# Shaping a minibinder against an actinomycete acyl carrier protein

Target sequence: MSTTETVASTIKAHILAEFLPGTPSEELDNSYDLIDNGVVDSLGLLRLISWVEQRFHVPLDEVELSPDDFRSIDAIGHFVEASTRS

Starting binder, 92 residues: SNEFLKIFIDAAIELLQFLAEKGNDEAKELEDEFKELLEKFPDDEDAFFELFSWFLEKLEDVIDVEFEDDDEAFDFSRQKKLFKRFQKLEDQ

A model of the two together, with the target as the first chain:
């Protein structure tokens, strides 16, 4: 069972809708660097962190947080899985 | 490292520019004031955290108009929590 796939598809849909409107999902690789390629700027990163916390109930006060955790869809998915495991 | 501090600085400026483009004169004035203060304190992390704490209080006053529109992109209380988390880590 792949919970990472479900989380990743949710994240991808959000990124496409918020940051890349009009881009087909097959044109965005889950490993694509969102920060270096300018898809997510500094305000966008803070908004993305806030959305991830709300959408997936990540306990941000209790987890180690780095900008690199949000660099790609795969990175965000791994961060969510690690942060919500019990 | 100052990676998140740079991100908070850039994000604050972007938000104020967005609000100023919507006609918020207080956001324009705060942007100018914040940039002037940054020029005076570029390399002191402790002074920056105090400056940014002050700045977040001023932002809250400016954002009240936009916050009433149920805009999740501007959920200021969550941004304050994130900043306070970094402030706590430095106090260790």
């Amino acid at each position: 069972m792949s919970t990472t796939e479900t989380v990743a598809s949710t994240i991808k849909a959000h990124i496409l809708a918020e940051f890349l409107p009009g881009t087909p999902s097959e044109e965005l690789d889950n490993s694509y660097d969102l920060i270096d390629n300018g898809v997510v700027d500094s305000l966008g990163l803070l908004r993305l962190i806030s959305w991830v916390e709300q959408r997936f109930h990540v306990p941000l006060d209790e987890v180690e947080l780095s900008p690199d955790d949000f660099r790609s869809i795969d990175a965000i998915g791994h961060f969510v899985e690690a942060s919500t495991r019990s | 490292s100052n990676e998140f501090l740079k991100i908070f600085i850039d994000a604050a400026i972007e938000l104020l520019q967005f609000l100023a483009e919507k006609g918020n004169d207080e956001a324009k004035e705060l942007e100018d004031e914040f940039k002037e203060l940054l020029e005076k304190f570029p390399d002191d992390e402790d002074a920056f955290f105090e400056l940014f704490s002050w700045f977040l209080e001023k932002l809250e006053d400016v954002i009240d108009v936009e916050f009433e529109d149920d805009d999740e992109a501007f959920d200021f209380s969550r941004q304050k929590k994130l900043f306070k988390r970094f402030q706590k880590l430095e106090d260790q």

The target is an acyl carrier protein from Actinomycetes. The site includes its helical residues Ser42, Leu43, Leu45, Leu46, Arg47, Ile49, Ser50, Glu53, Leu60, Asp61, Pro67 and Asp68, along with Asp41 and Val63 through Ser66 in loops.

Every structure and outcome here comes from a prediction model, and none is measured. Each variant is built on, and compared with, the best design so far, called the current lead. At first this is the starting binder, which the model cannot place reliably on the target.

## Glu3Arg + Leu15Glu

Q: What follows from reversing one charge and adding another in binder helix 1?

A: The pair is predicted to be deleterious, and the starting binder remains the current lead. Neither design docks convincingly, so contacts cannot explain the difference.

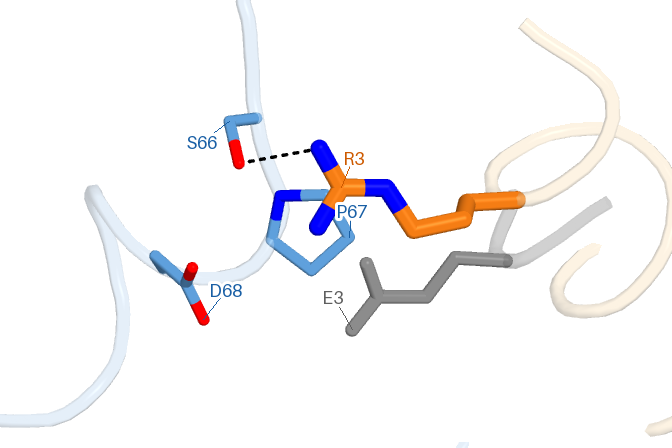
Glu3Arg with target Ser66, Pro67 and Asp68, showing the old side chain in gray, the new one in orange and target residues in blue. Throughout, dashed lines are the polar contacts of just the one model drawn; a bond that most other predictions lack is treated as absent in the text.

## Ala11Gly + Arg78Ile

Q: What if binder helix 1 loses a methyl group while helix 4 trades a positive charge for a hydrophobic branch?

A: This variant comes out behind in the prediction and is dropped. Its position on the target stays uncertain, and the effects of the two replacements cannot be separated.

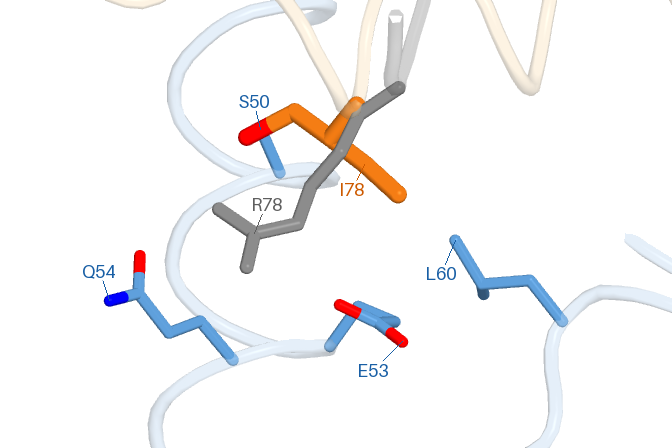
Arg78Ile with target Ser50, Glu53, Gln54 and Leu60.

## Glu14Tyr + Glu72Leu

Q: How does the binder fare when glutamates in helices 1 and 4 become larger aromatic or greasier residues?

A: Computed binding goes down, and neither replacement is kept. There is still no trustworthy interface from which to read a cause.

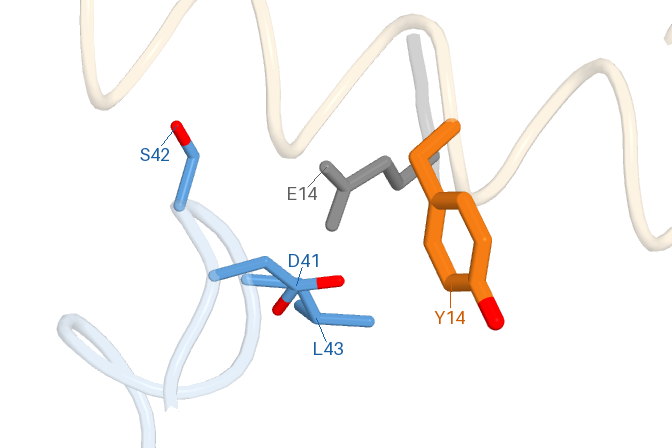
Glu14Tyr with target Asp41, Ser42 and Leu43.

## Ile7Val + Gln79Ile

Q: What comes of a shorter branched residue in binder helix 1 and a nonpolar one in helix 4?

A: The pair is predicted to be beneficial and becomes the current lead. The binder now has a defined placement: Val7 rests against target Ser42, Leu45 and Leu46, and Ile79 meets Leu46 too. Hydrocarbon side chains plausibly suit this leucine-rich surface because they shield it from water, though neither replacement can be credited alone.

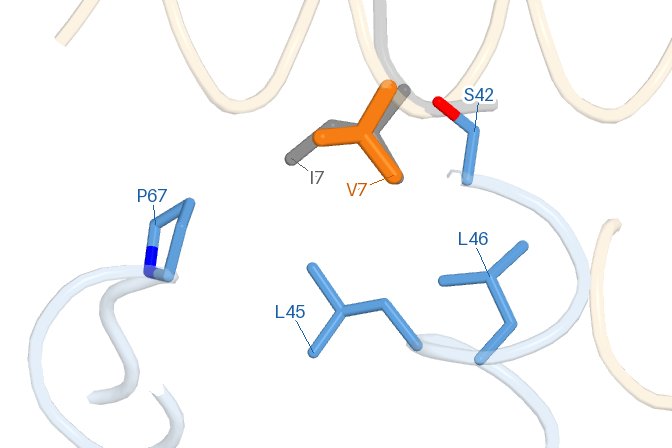
Ile7Val with target Ser42, Leu45, Leu46 and Pro67.

## Asp10Glu

Q: Does lengthening an acidic side chain in binder helix 1 matter?

A: Computed binding goes up, and Glu10 is carried forward. Asp10 only grazes target Ser42, whereas Glu10 forms a hydrogen bond with it. The extra methylene probably brings the carboxylate within reach. The gain comes even though binder Glu14 loses its hydrogen bond to the backbone of target Leu43.

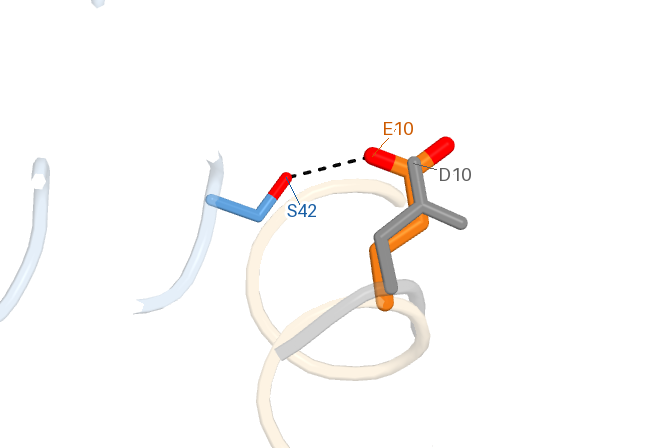
Asp10Glu with target Ser42.

## Phe8Leu

Q: What happens when an aromatic ring in binder helix 1 gives way to an aliphatic side chain?

A: The replacement is predicted to be neutral, and Phe8 stays. Both residues lie against target Leu46, suggesting that either hydrophobic shape will serve. Nearby, binder Ala11 gains contact with Leu46 as Val7 loses it, and binder Glu3 gives up a hydrogen bond to target Ser66.

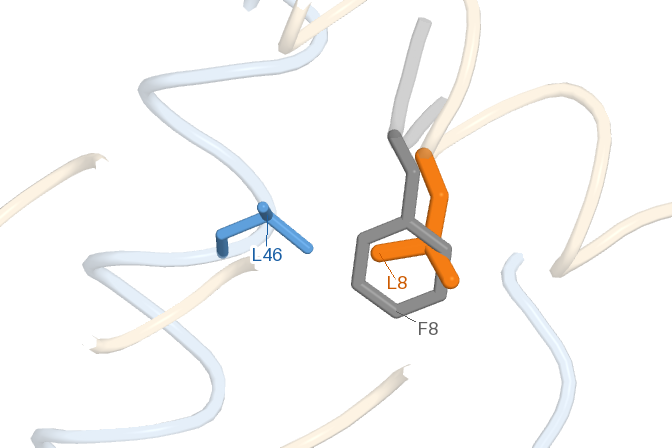
Phe8Leu with target Leu46.

## Phe4Met

Q: How does a flexible methionine compare with a rigid ring near the start of binder helix 1?

A: The variant comes out ahead in the prediction and takes over as the current lead. Phe4 touches target Ile49, Leu65, Ser66 and Pro67, and Met4 keeps all but Ile49. Binder Leu89 also meets target Glu62, while the bond from binder Glu3 to target Ser66 disappears. Methionine may adapt better to this loop edge, but the contacts alone do not explain the gain.

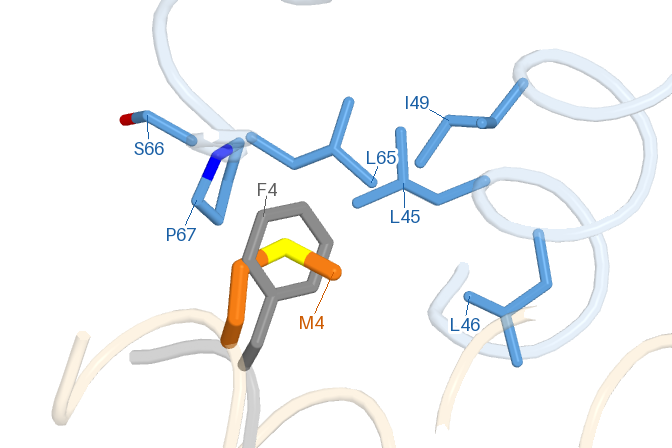
Phe4Met with target Leu45, Leu46, Ile49, Leu65, Ser66 and Pro67.

## Ala11Gly + Ile79Val

Q: What is the effect of trimming one carbon each from binder helices 1 and 4?

A: The binder is less likely to bind, by the model, so both replacements are discarded. Ala11 sits against target Ser42, Leu43 and Leu46, which Gly11 hardly reaches. Val79 retains target Leu46 but loses the contact that Ile79 makes with Leu43. Thinner coverage of these leucines is a likely cause, and either replacement could contribute.

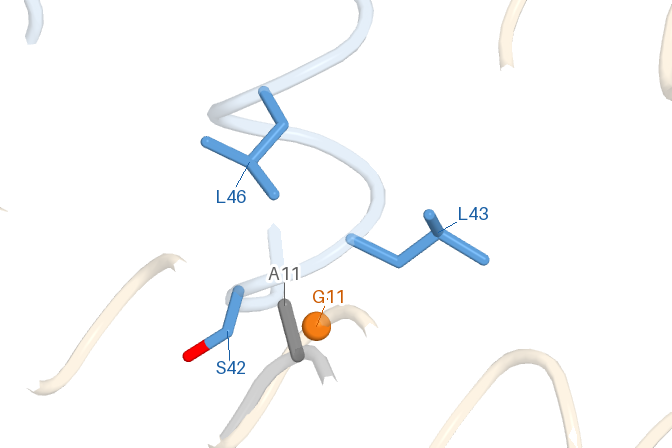
Ala11Gly with target Ser42, Leu43 and Leu46.

## Lys88Arg

Q: Does the choice of basic residue matter late in binder helix 4?

A: The replacement is predicted to be neutral and is not adopted. Lys88 has no consistent partner, while Arg88 forms a salt bridge with target Asp61. Binder Leu89 meanwhile leaves target Glu62. A charge pair at the rim may add little, since water competes for both partners.

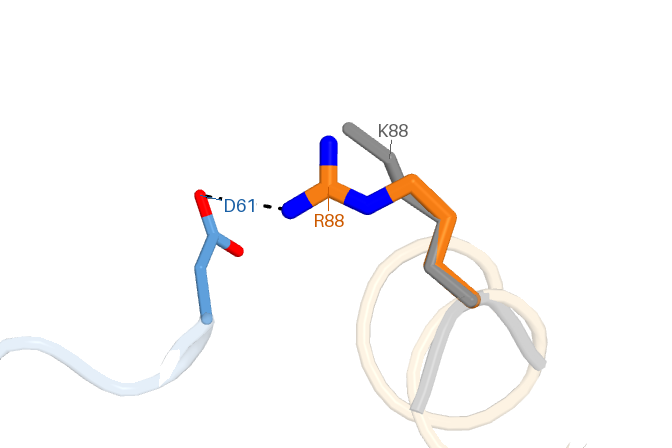
Lys88Arg with target Asp61.

## Glu14Arg

Q: What does a charge reversal at position 14 of binder helix 1 do?

A: Computed binding stays about level, and Glu14 remains. Glutamate lies near the like-charged target Asp41. Arginine turns that apparent repulsion into a salt bridge and still touches target Leu43, though binder Leu89 again loses target Glu62. Charge matching here appears to count for little overall.

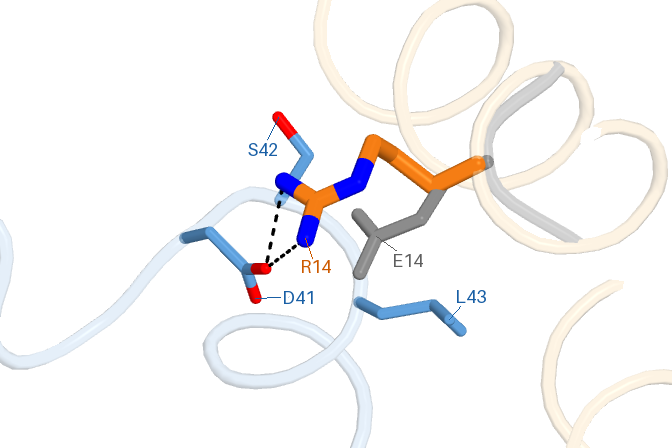
Glu14Arg with target Asp41, Ser42 and Leu43.

## Glu14Asp + Asp75Ile

Q: What about shortening an acid in binder helix 1 while making one in helix 4 hydrophobic?

A: Together they are predicted to be harmful, and the current lead stands. Asp14 stays near the negative charge of target Asp41 but no longer reaches Leu43. Ile75 merely leans on target Arg47, giving up the salt bridge that Asp75 makes there and its contact with Leu43. Binder Arg85 also loses its salt bridge to target Asp61. Any of these losses could be responsible.

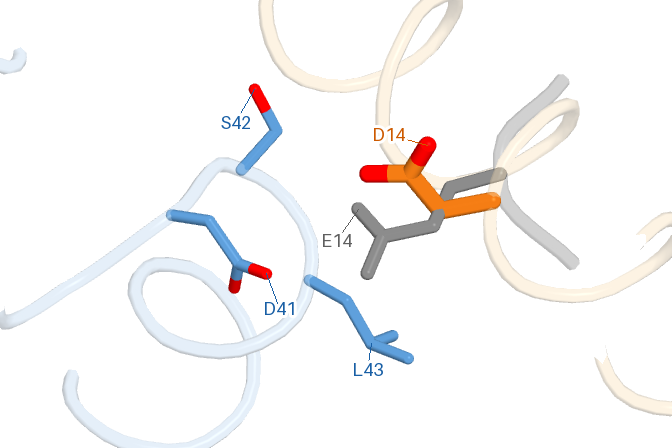
Glu14Asp with target Asp41, Ser42 and Leu43.

## Ala11Gly

Q: What does glycine at position 11 of binder helix 1 do on its own?

A: Computed binding goes down, so Ala11 stays. Without the methyl group, contact with target Ser42, Leu43 and Leu46 becomes marginal, and binder Asp75 and Arg78 slip off target Leu43 and Arg47, respectively. The methyl probably fills a small space between the proteins. Glycine also tends to destabilize helices, which may add to the cost.

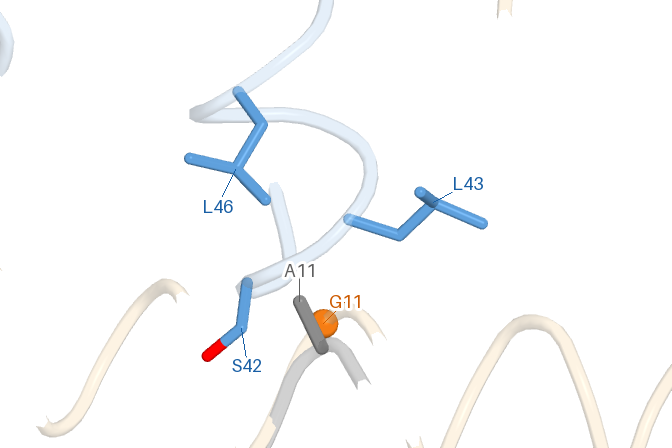
Ala11Gly with target Ser42, Leu43 and Leu46.

## Leu82Phe

Q: How is a larger hydrophobic residue received in binder helix 4?

A: It is predicted to be harmless but brings no clear gain, and Leu82 is retained. Leucine touches target Leu46 and Ile49, while phenylalanine extends to Ser50 and Leu60 as well. There seems to be room for a ring, yet covering more surface is not enough to improve the prediction.

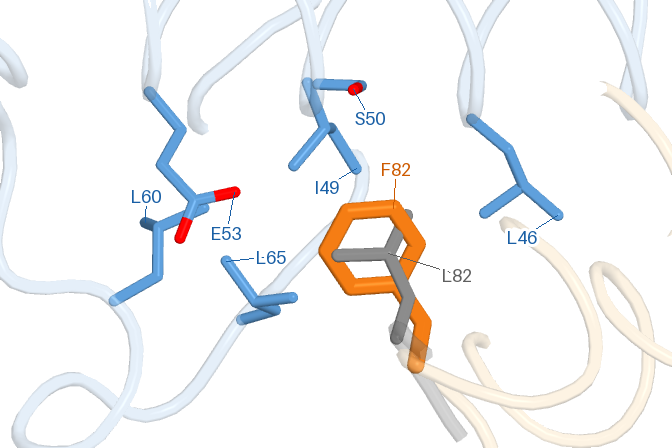
Leu82Phe with target Leu46, Ile49, Ser50, Glu53, Leu60 and Leu65.

## Glu10Arg

Q: What if position 10 of binder helix 1 carries a long basic side chain?

A: The replacement is predicted to be deleterious and is set aside. The hydrogen bond from Glu10 to target Ser42 vanishes, and Arg10 only brushes the serine. Aspartate also misses this bond, so the position appears to need both the reach of glutamate and its ability to accept a hydrogen bond.

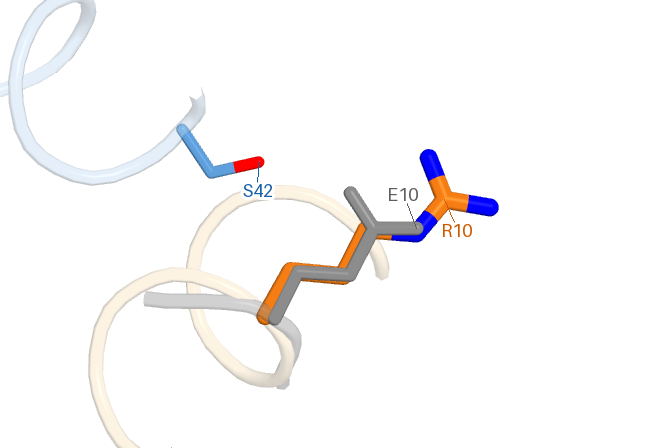
Glu10Arg with target Ser42.

## Arg78Ile + Leu82His

Q: What results when binder helix 4 loses a charge at one position and gains a polar ring a turn later?

A: This variant is more likely to bind, by the model, and becomes the current lead. Arg78 lies against target Ser50 and the like-charged Arg47, whereas Ile78 packs against Leu46 and Arg47 without that repulsion. His82 keeps leucine's contacts with target Leu46 and Ile49 and adds hydrogen bonds to Ser50 and the Leu46 backbone. Binder Glu14 also gains hydrogen bonds to the backbone of target Ser42 and Leu43.

Both replacements look chemically suitable, but their shares are unknown. The earlier setback with Arg78Ile involves Gly11 and a binder with no settled placement, so it says little about isoleucine itself.

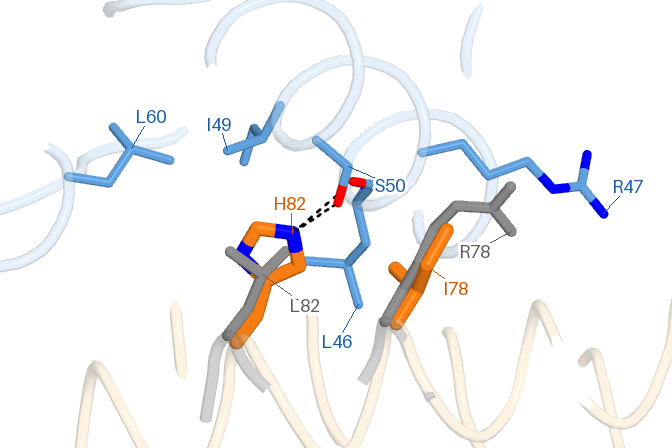
Leu82His and Arg78Ile with target Leu46, Arg47, Ile49, Ser50 and Leu60.

## Lys6Pro + Ala11Gly

Q: How does binder helix 1 respond to a proline and a glycine together?

A: The pair comes out behind in the prediction and is not kept. Neither Lys6 nor Pro6 has a stable target contact, but proline lacks the amide hydrogen used in helical bonding and may distort the helix. Gly11 withdraws from target Ser42 and Leu43, and binder Glu3 loses target Pro67. Since glycine alone is unfavorable in an earlier variant, the role of proline is unclear.

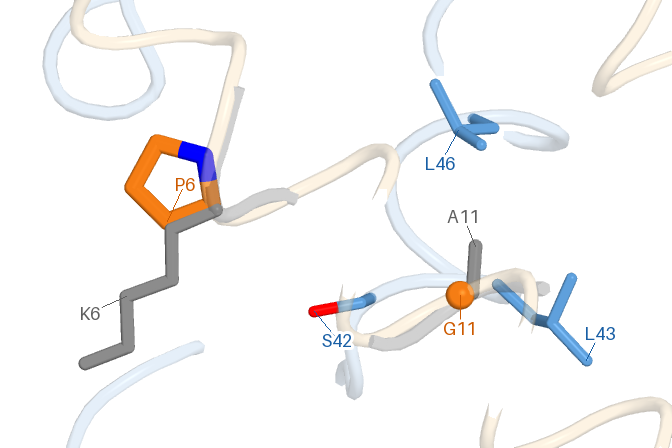
Ala11Gly and Lys6Pro with target Ser42, Leu43 and Leu46.

## Ala11Gly

Q: How does glycine alone fare in binder helix 1, now that helix 4 carries Ile78 and His82?

A: It is predicted to be harmful here too, and the current lead is unchanged. Gly11 scarcely meets target Ser42 and Leu43, where alanine rests, and binder Ile79 loses target Leu46. The methyl group seems to matter with either version of helix 4.

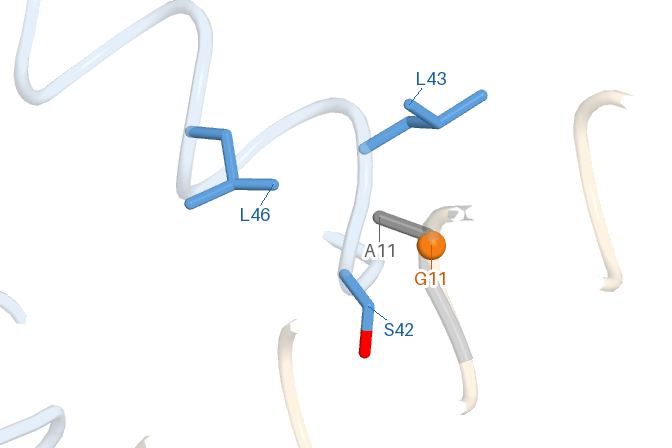
Ala11Gly with target Ser42, Leu43 and Leu46.

## Ala11Leu + Ile78Val

Q: What happens when position 11 in binder helix 1 grows and position 78 in helix 4 shrinks?

A: Computed binding goes down sharply, and the variant is discarded. Leu11 adds target Leu46 to alanine's contacts with Ser42 and Leu43, but binder Val7 loses target Ser42 and Leu46, and binder Met4 loses target Ser66. Val78 keeps target Leu46 and lets go of Arg47. Leucine may be bulky enough to wedge helix 1 away, although valine could share the blame.

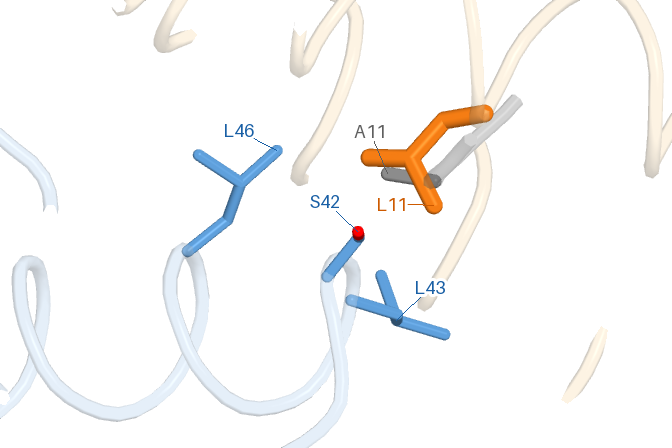
Ala11Leu with target Ser42, Leu43 and Leu46.

## The resulting design

The best design overall carries Phe4Met + Ile7Val + Asp10Glu + Arg78Ile + Gln79Ile + Leu82His. It comes out far ahead of the starting binder in the prediction, and the model is confident of its interface.

Final sequence: SNEMLKVFIEAAIELLQFLAEKGNDEAKELEDEFKELLEKFPDDEDAFFELFSWFLEKLEDVIDVEFEDDDEAFDFSIIKKHFKRFQKLEDQ

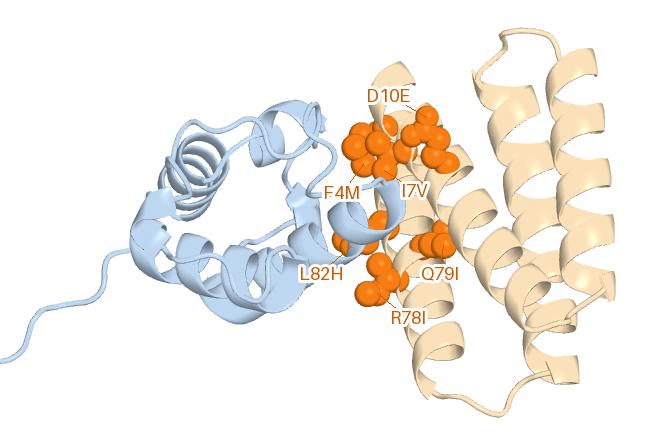
The whole final complex, with the target in pale blue, the binder in pale orange and side chains that differ from the start as orange spheres.

## What this target wants from a binder

The predictions favor two helices that cover the hydrophobic patch around target Leu43 and Leu46. Binder Val7, Phe8, Ile78 and Ile79 supply nonpolar packing, with leucine also acceptable at position 8. Position 11 is best served by alanine among the residues tried, and flexible Met4 is preferred to phenylalanine against target Leu65 through Pro67.

Around that patch, the model favors well-placed polar groups. Binder Glu10 bonds to target Ser42, and binder His82, introduced together with Ile78, bonds to target Ser50 and the Leu46 backbone. The modelled interface also pairs binder Asp75 with target Arg47, binder Lys81 with target Glu53, and binder Arg85 with target Glu53 and Asp61.

The predictions argue against glycine at binder position 11 and against aspartate or arginine at position 10. Bulk at 11, proline at 6, shorter side chains at 14, 78 or 79, and loss of the acid at 75 are also suspect, though each appears only in combination. Extra salt bridges from positions 14 or 88 and a larger hydrophobic ring at 82 bring no clear predicted benefit.